The target was the leucine-responsive regulatory protein of Pseudomonadota, a bacterial transcription regulator. The site was a largely hydrophobic patch where a helix meets neighbouring strands, with charged residues along its edge. The binder was a nanobody, and both chains are numbered sequentially, with no antibody numbering scheme.

Target sequence: MMSIDEVDRKLLARLKIDGRASVTTLSGVLGLARGTVQSRLTRLIEARVIKRFTVELNAPEAHDLVCAVMMIEVRGNTANSVQKALQRMPEITSLHRTCGVWDLVVEIETTNLVEFDGILARIRELPGVSNSETCPLLRQIG

Starting nanobody: DVQLQASGGGSVQAGGSLRLSCVASQNVFGNNLAGWYRQVPGSQRERVALIFLKQTGYAGSVEGRFTISRDNAKNSIYLQMNNLKPEDSAVYYCRADYRRDYWGQGTQVTVSS

A model of the two together, with the target as the first chain:
């Protein structure tokens, strides 16, 4: 298991804010030599501590998405089979096990209401799903 | 428990118009997926129109002719059906996806040539 020190954590924290920050910018902000920044960044990427760089859109297409969180209750011995079925659904962007009344929580993202209705139905029809609750995600604040 | 009551169906000549109403016993349409479906005997129920927040969606066969709307103050959704065709004849059901599926009892629409 790769050890991440305080320098690495500061570098990662800054990249979470500005993923296109140059080595020069990172060097200045963090008070580190450019070679140190480059060496640390290369190591973090090669070790897959940084999985990928991506973009966060503020485009109209992102605002037209239908987004929701769905909490799912499953019958005791079916959680693994339901989980596997959910993992095959591309509309599901996040899947977690939980404890308490609910067993699974998923995030759903679709491009239109017909797809949204269809994915809700498919989830509820999975063998073992006994109850569910869907909460729309209106506007991202953070 | 949530009850949905559909109304506004009837008989009309081709080219005519009807407005369907669906009243809920509590506020379930505001922030939830809702819509209208229709069924001809012997066939599966088909999606006609959906509404969710600011977005609407329609079956291709009714797009441009039907309009879904919502009135949160009256706990209601509506389906305005214009330029009706004989193939629009069906029982129309309203639906609300409020934690689970709730369905209205249906209202018959009959369009004659």
């Amino acid at each position: 298991m790769m050890s991440i020190d305080e320098v690495d954590r500061k570098l990662l924290a800054r990249l979470k804010i500005d993923g296109r920050a140059s080595v020069t910018t990172l060097s200045g902000v963090l008070g580190l030599a450019r070679g140190t920044v480059q060496s640390r960044l290369t190591r973090l990427i090669e070790a897959r501590v940084i999985k990928r760089f991506t973009v966060e859109l503020n485009a109209p297409e992102a605002h037209d998405l239908v987004c929701a969180v769905m909490m799912i209750e499953v019958r005791g011995n079916t959680a693994n089979s339901v989980q596997k079925a959910l993992q095959r659904m591309p509309e599901i962007t996040s899947l977690h096990r939980t404890c308490g009344v609910w067993d699974l929580v998923v995030e759903i993202e679709t491009t239109n209401l017909v797809e949204f209705d269809g994915i809700l139905a498919r989830i509820r029809e999975l063998p073992g799903v006994s109850n569910s609750e869907t909460c729309p995600l209106l506007r991202q604040i953070g | 428990d949530v009850q949905l009551q559909a109304s506004g169906g009837g008989s009309v000549q081709a080219g005519g118009s009807l407005r369907l109403s669906c009243v809920a016993s509590q506020n379930v349409f505001g922030n939830n997926l809702a819509g209208w479906y229709r069924q001809v005997p012997g066939s599966q129920r088909e999606r006609v129109a959906l509404i969710f927040l600011k977005q609407t969606g329609y079956a291709g066969s009714v797009e441009g002719r039907f309009t879904i709307s919502r009135d949160n103050a009256k706990n209601s959704i509506y389906l305005q059906m214009n330029n009706l065709k004989p193939e629009d004849s069906a029982v129309y059901y309203c639906r609300a996806d409020y934690r689970r599926d709730y369905w209205g009892q249906g209202t018959q629409v009959t369009v004659s040539s």

At the start, the nanobody's F52 lay against target V66, L113, F116 and P136, with its L33 and L50 covering adjacent parts of the helix. Binder R47 and R95 formed salt bridges with target D117, binder D97 and D101 with target R124, and binder R99 with target E133.

Every structure and effect below came from predicting and comparing interfaces by computer, and none was measured. Each mutant was built on the best design so far, the incumbent, and judged against it.

## Mutant 1

G57→Q improved the modelled interface. Glycine at this CDR2 position had only grazed target L113. Glutamine packed against target N112, L113 and V114 and hydrogen-bonded to the backbone of the last two. Its amide probably suited the spot because it could pair with exposed main chain on an otherwise greasy helix. This mutant became the incumbent.

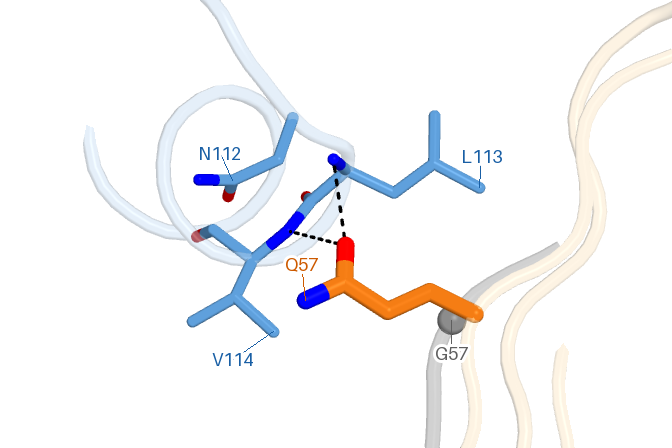
G57→Q beside target N112, L113 and V114, with the old side chain in gray, the new one in orange and target residues in blue. Dashes in these pictures mark polar contacts in a single prediction; the text goes by what most predictions agree on, which may be fewer bonds.

## Mutant 2

N31→H made no appreciable difference in silico. In CDR1, the histidine ring rested on target P136, which asparagine had merely brushed. That extra contact apparently added little, and the incumbent stayed.

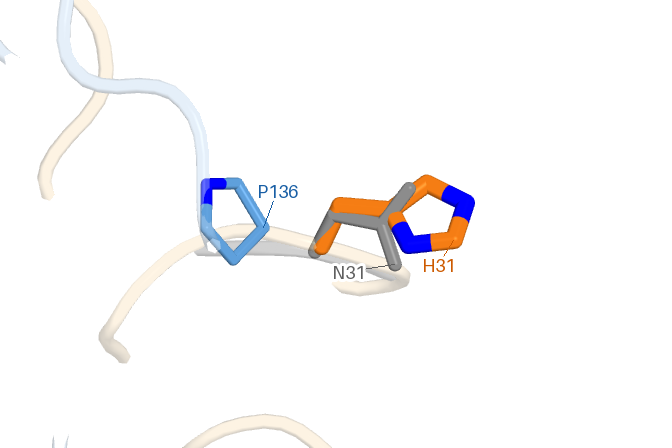
N31→H next to target P136.

## Mutant 3

I51→R/F52→L was predicted to be harmless, but offered no gain and was not kept. Both mutations lay in CDR2. Position 51 hardly reached target L113 with either side chain. Leucine at 52 gave up target V66 but held L113, F116 and P136, suggesting that a smaller hydrophobic group could cover the core of the patch.

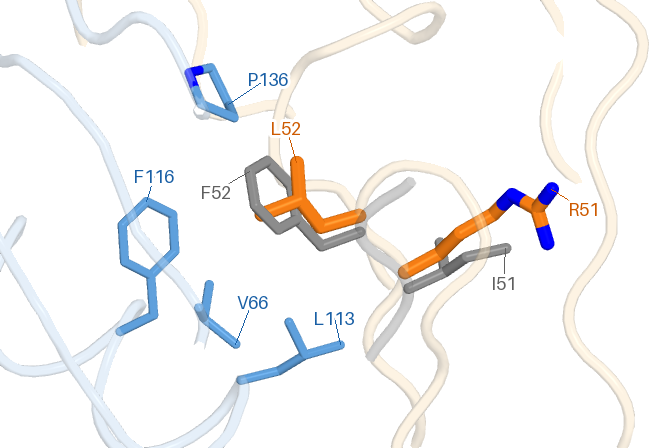
F52→L and I51→R with target V66, L113, F116 and P136.

## Mutant 4

L53→A/Y98→M outperformed the incumbent in silico and replaced it. Alanine in CDR2 kept the contact with target P136 and let go of L138, while CDR3 position 98 had no stable partner before or after. Elsewhere, binder F52 gained target A68 and binder Q55 gained V66, although binder Y37 lost its hydrogen bond to D117. The smaller residue may have let CDR2 settle closer to the strands, but neither mutation was tested alone.

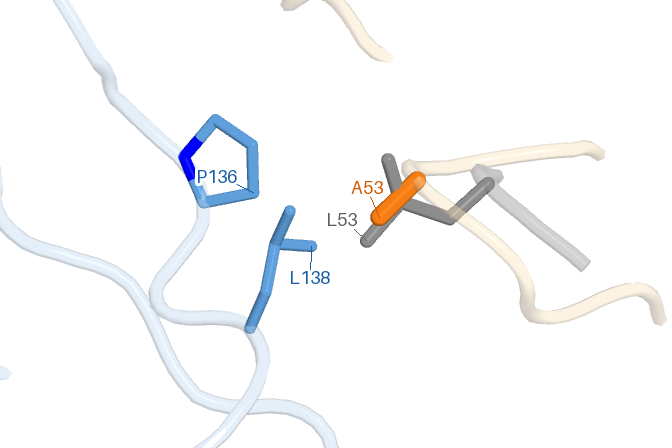
L53→A near target P136 and L138.

## Mutant 5

With F52→Y/D97→I, the modelled interface deteriorated sharply. Tyrosine hydrogen-bonded to the backbone of target C67 but lost A68, and binder A53 and Q55 came away from target P136 and V66. In CDR3, isoleucine gave up the aspartate's salt bridge to target R124, while also removing a negative charge near D117. New hydrogen bonds from binder Y37 and M98 evidently did not compensate. The cost could not be assigned to either mutation, and both were discarded.

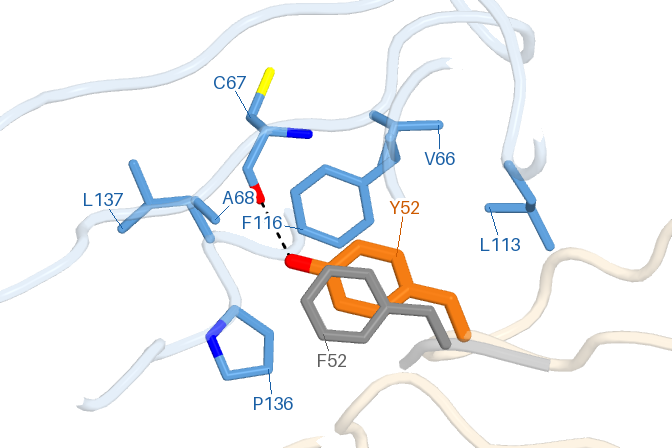
F52→Y among target V66, C67, A68, L113, F116 and P136.

## Mutant 6

The predicted effect of I51→R/F52→W was negative, so the incumbent stood. Arginine again stayed at the margin. Tryptophan spread onto target C67, T134 and C135 but left L113. Since I51→R had been tolerated in mutant 3, the bulky indole was the likelier cause: touching more residues need not mean fitting better.

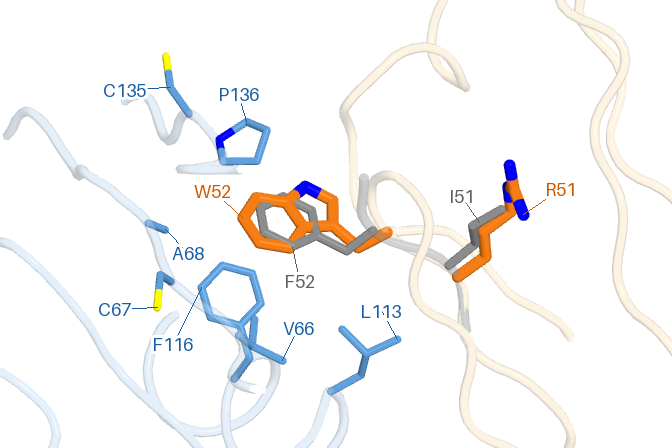
F52→W and I51→R with target V66, C67, A68, L113, F116, C135 and P136.

## Mutant 7

T56→V/D97→V/R99→N was predicted to improve binding. Position 56 in CDR2 remained in only faint contact with target L113. Valine at 97 surrendered the salt bridge to target R124 but removed the like-charge pairing with D117. Asparagine at 99, also in CDR3, exchanged a salt bridge to target E133 for a hydrogen bond to N131. Binder L33 gained packing on target F116 and L120, though binder R95 moved near the similarly charged R124.

Better packing and less acidic crowding may have outweighed the two lost salt bridges. All three mutations entered the incumbent, their separate shares unknown.

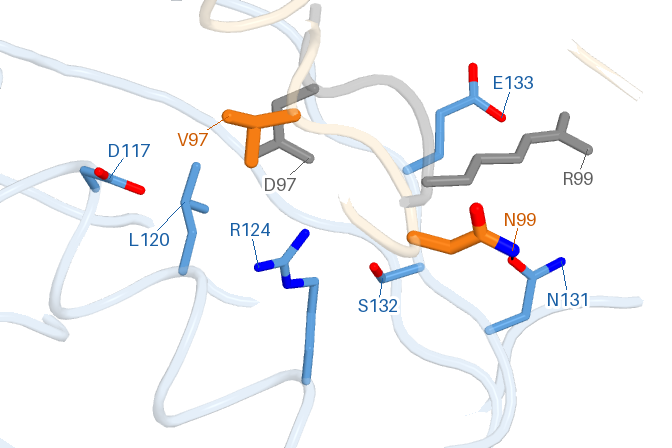
R99→N and D97→V with target D117, L120, R124, N131 and E133.

## Mutant 8

L33→W/A53→V underperformed badly in silico and was dropped. Leucine in CDR1 had fitted against target F116, D117 and L120, and alanine against P136. The mutant could not be placed reliably on the target, so its contacts were unknown. Enlarging two residues already in contact may have crowded the interface.

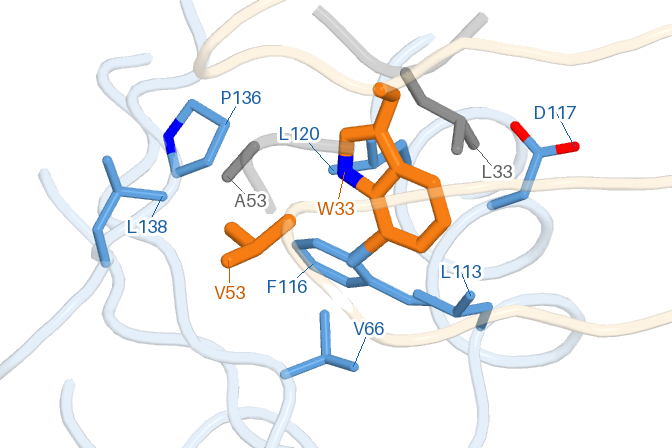
L33→W and A53→V with target F116, D117, L120 and P136 among the residues drawn.

## Mutant 9

N31→T/F52→W/R95→N was predicted to impair binding severely. Threonine loosened the contact with target P136. Tryptophan kept L113 this time and added C67 and C135, but lost T134. Asparagine at CDR3 position 95 found no lasting partner, which removed the salt bridge to target D117, and binder D101 now sat near that acid. An uncompensated negative charge plausibly added to the cost of the large ring. None of the three was retained.

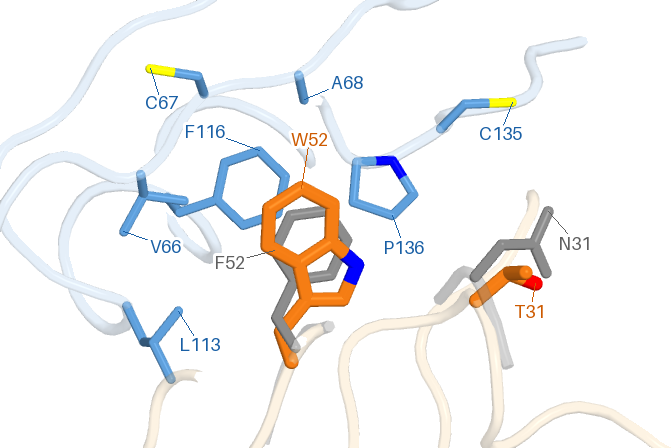
F52→W and N31→T with target V66, C67, A68, L113, F116, C135 and P136.

## Mutant 10

For Q57→K/R95→H, the predicted effect was strongly negative. Lysine still touched target L113 but lost N112 and both backbone hydrogen bonds. Histidine, shorter than arginine and mostly uncharged, did not maintain the salt bridge to D117. Binder Q55, M98 and N99 also lost contacts. Two polar anchors had gone at once, so their individual worth was unresolved, and the incumbent remained.

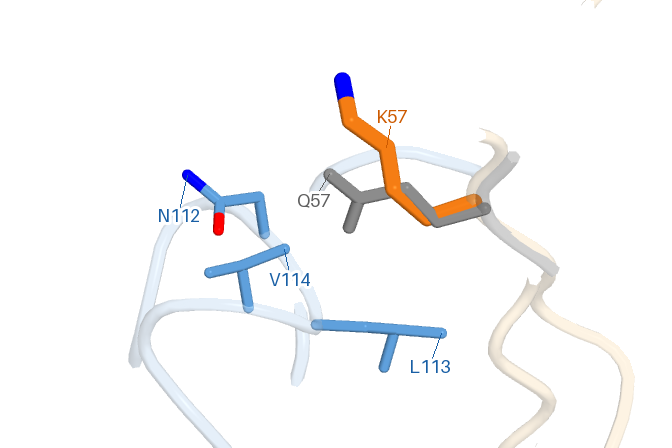
Q57→K beside target N112, L113 and V114.

## Mutant 11

L50→E was predicted to be harmful and was rejected. This CDR2 leucine had covered target L113 and V114. Glutamate kept only L113 and brought a negative charge close to D117. Binder L33 and Q55 each lost a packing contact, and binder Q57 its hydrogen bond to V114. A carboxylate was probably doubly unsuitable here, lying against hydrophobic surface and beside another acid.

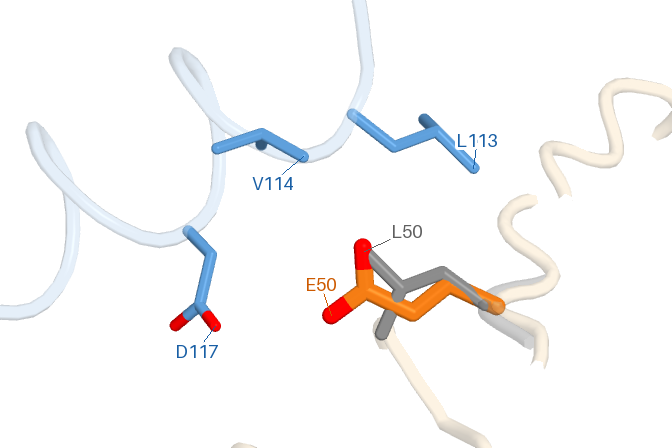
L50→E near target L113, V114 and D117.

## Mutant 12

F52→P/Q57→L/R95→W fell far behind the incumbent in silico and was set aside. No trustworthy bound arrangement emerged. The mutations had removed the ring on the hydrophobic patch, the amide that bonded to the helix backbone and the charge that paired with target D117. Any of these losses could have contributed.

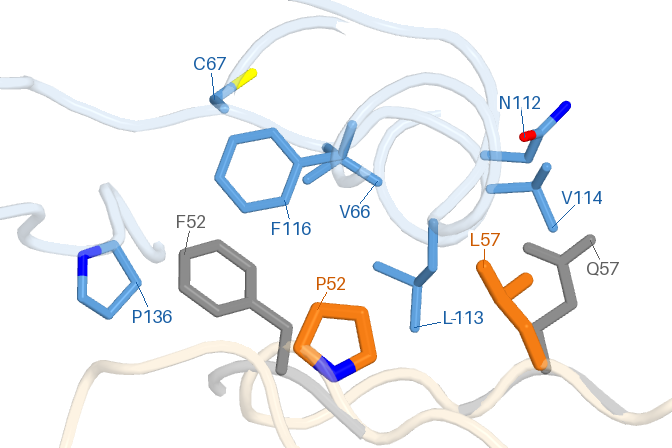
F52→P and Q57→L, laid onto the incumbent's pose, with target V66, N112, L113, V114, F116 and P136.

## Mutant 13

F52→S/R95→N/N99→G was also predicted to be very harmful, leaving the incumbent in place. Its position on the target was uncertain, so only chemistry offered an explanation. Serine was probably too small and polar to cover the patch, asparagine could not form a salt bridge with target D117, and glycine had no side chain to offer N131.

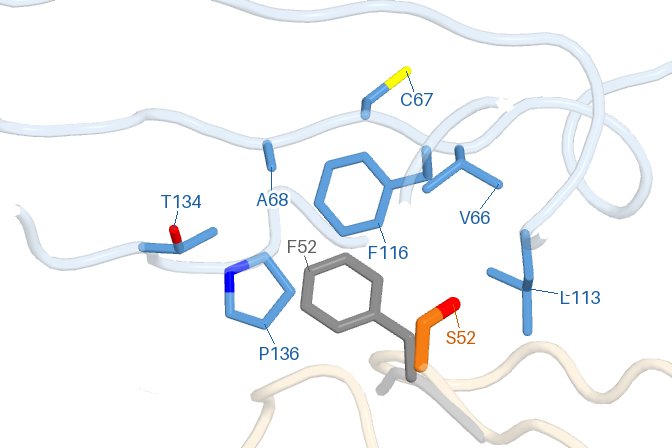
F52→S, laid onto the incumbent's pose, with target V66, A68, L113, F116, T134 and P136.

## Mutant 14

The modelled interface deteriorated with F52→M, which was not adopted. Methionine kept target L113, F116 and P136 but lost V66, A68 and T134. Binder L33 and A53 lost packing too, while binder N31 picked up target L138. Leucine had covered the same three residues without penalty in mutant 3, though in an earlier background and alongside I51→R. Methionine's flexibility may have given its neighbours less support, but the contacts did not settle this.

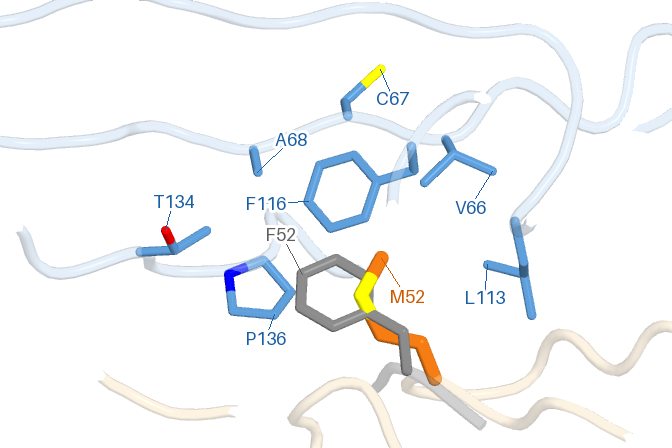
F52→M among target V66, A68, L113, F116, T134 and P136.

## Mutant 15

Q57→P alone had a large negative predicted effect and was discarded. Glutamine had packed on target N112 and L113 and bonded to the backbone of L113 and V114, whereas the proline mutant gave no dependable complex. Proline could not supply those side-chain bonds and may also have distorted the binder's own backbone.

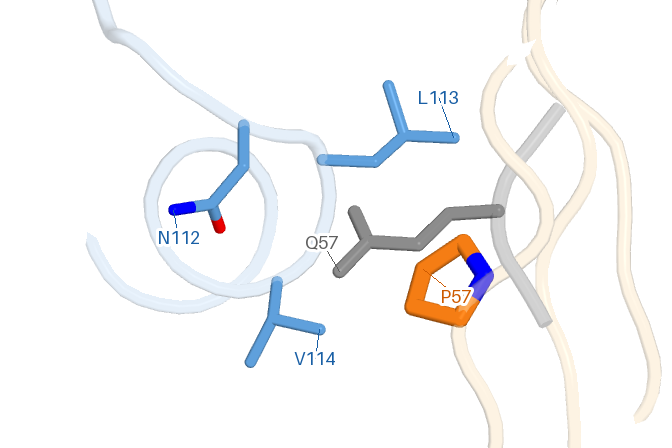
Q57→P with target N112, L113 and V114.

## Mutant 16

F52→Y/A53→G left predicted binding essentially unchanged, and the incumbent was kept. Tyrosine preserved most of the phenylalanine's packing and hydrogen-bonded to target T134. Glycine only skimmed P136 and L138, while binder N31 gained a backbone hydrogen bond to T134 and binder K54 reached L138. Tyrosine was thus acceptable in this setting, so the loss in mutant 5 probably reflected its partner mutation or background.

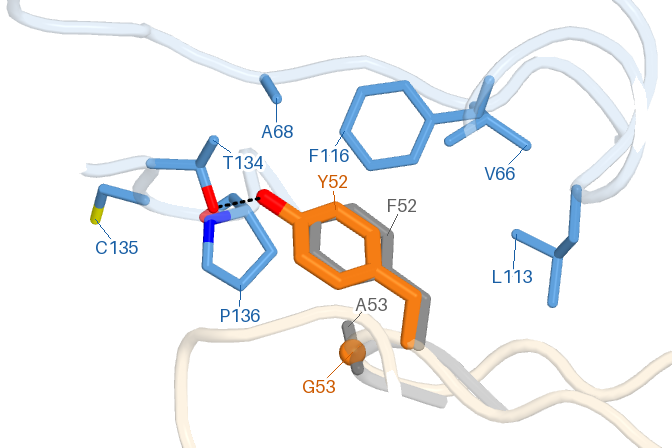
F52→Y and A53→G with target V66, A68, L113, F116, T134 and P136.

## The resulting design

The best design was mutant 7, carrying L53→A/T56→V/G57→Q/D97→V/Y98→M/R99→N. It far outperformed the starting nanobody in silico, and its interface was modelled with confidence.

Final nanobody: DVQLQASGGGSVQAGGSLRLSCVASQNVFGNNLAGWYRQVPGSQRERVALIFAKQVQYAGSVEGRFTISRDNAKNSIYLQMNNLKPEDSAVYYCRAVMNRDYWGQGTQVTVSS

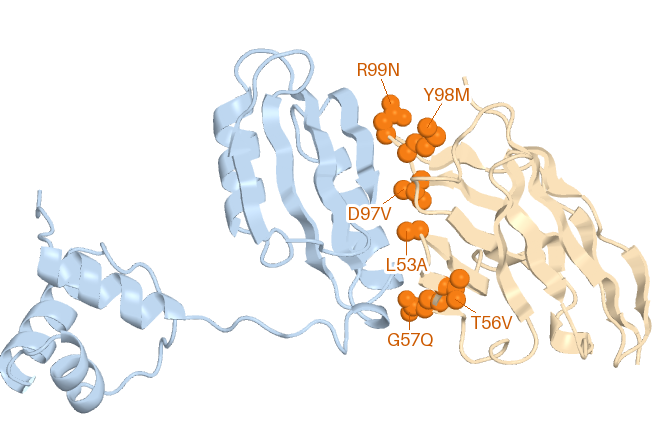
The final complex, with the target in pale blue, the binder in pale orange and side chains that differ from the start as orange spheres.

The predictions favored hydrophobic cover for the target's central patch. Phenylalanine at binder position 52 spanned target V66, A68, L113, F116, T134 and P136, flanked by leucines at 33 and 50 and a small alanine at 53. Leucine or tyrosine at 52 was tolerated in particular combinations, without gain.

Around that core, they favored glutamine at binder 57 for the backbone of target L113 and V114, the only gain traced to a single mutation. They also favored arginine at 95 opposite target D117: every mutant replacing it fared much worse, although each carried other mutations. Binder D101 kept a salt bridge to target R124, while neutral residues served at 97 and 99.

The predictions argued against an acid at binder 50, proline at 57, methionine or tryptophan at 52, and enlarging 33 and 53 together.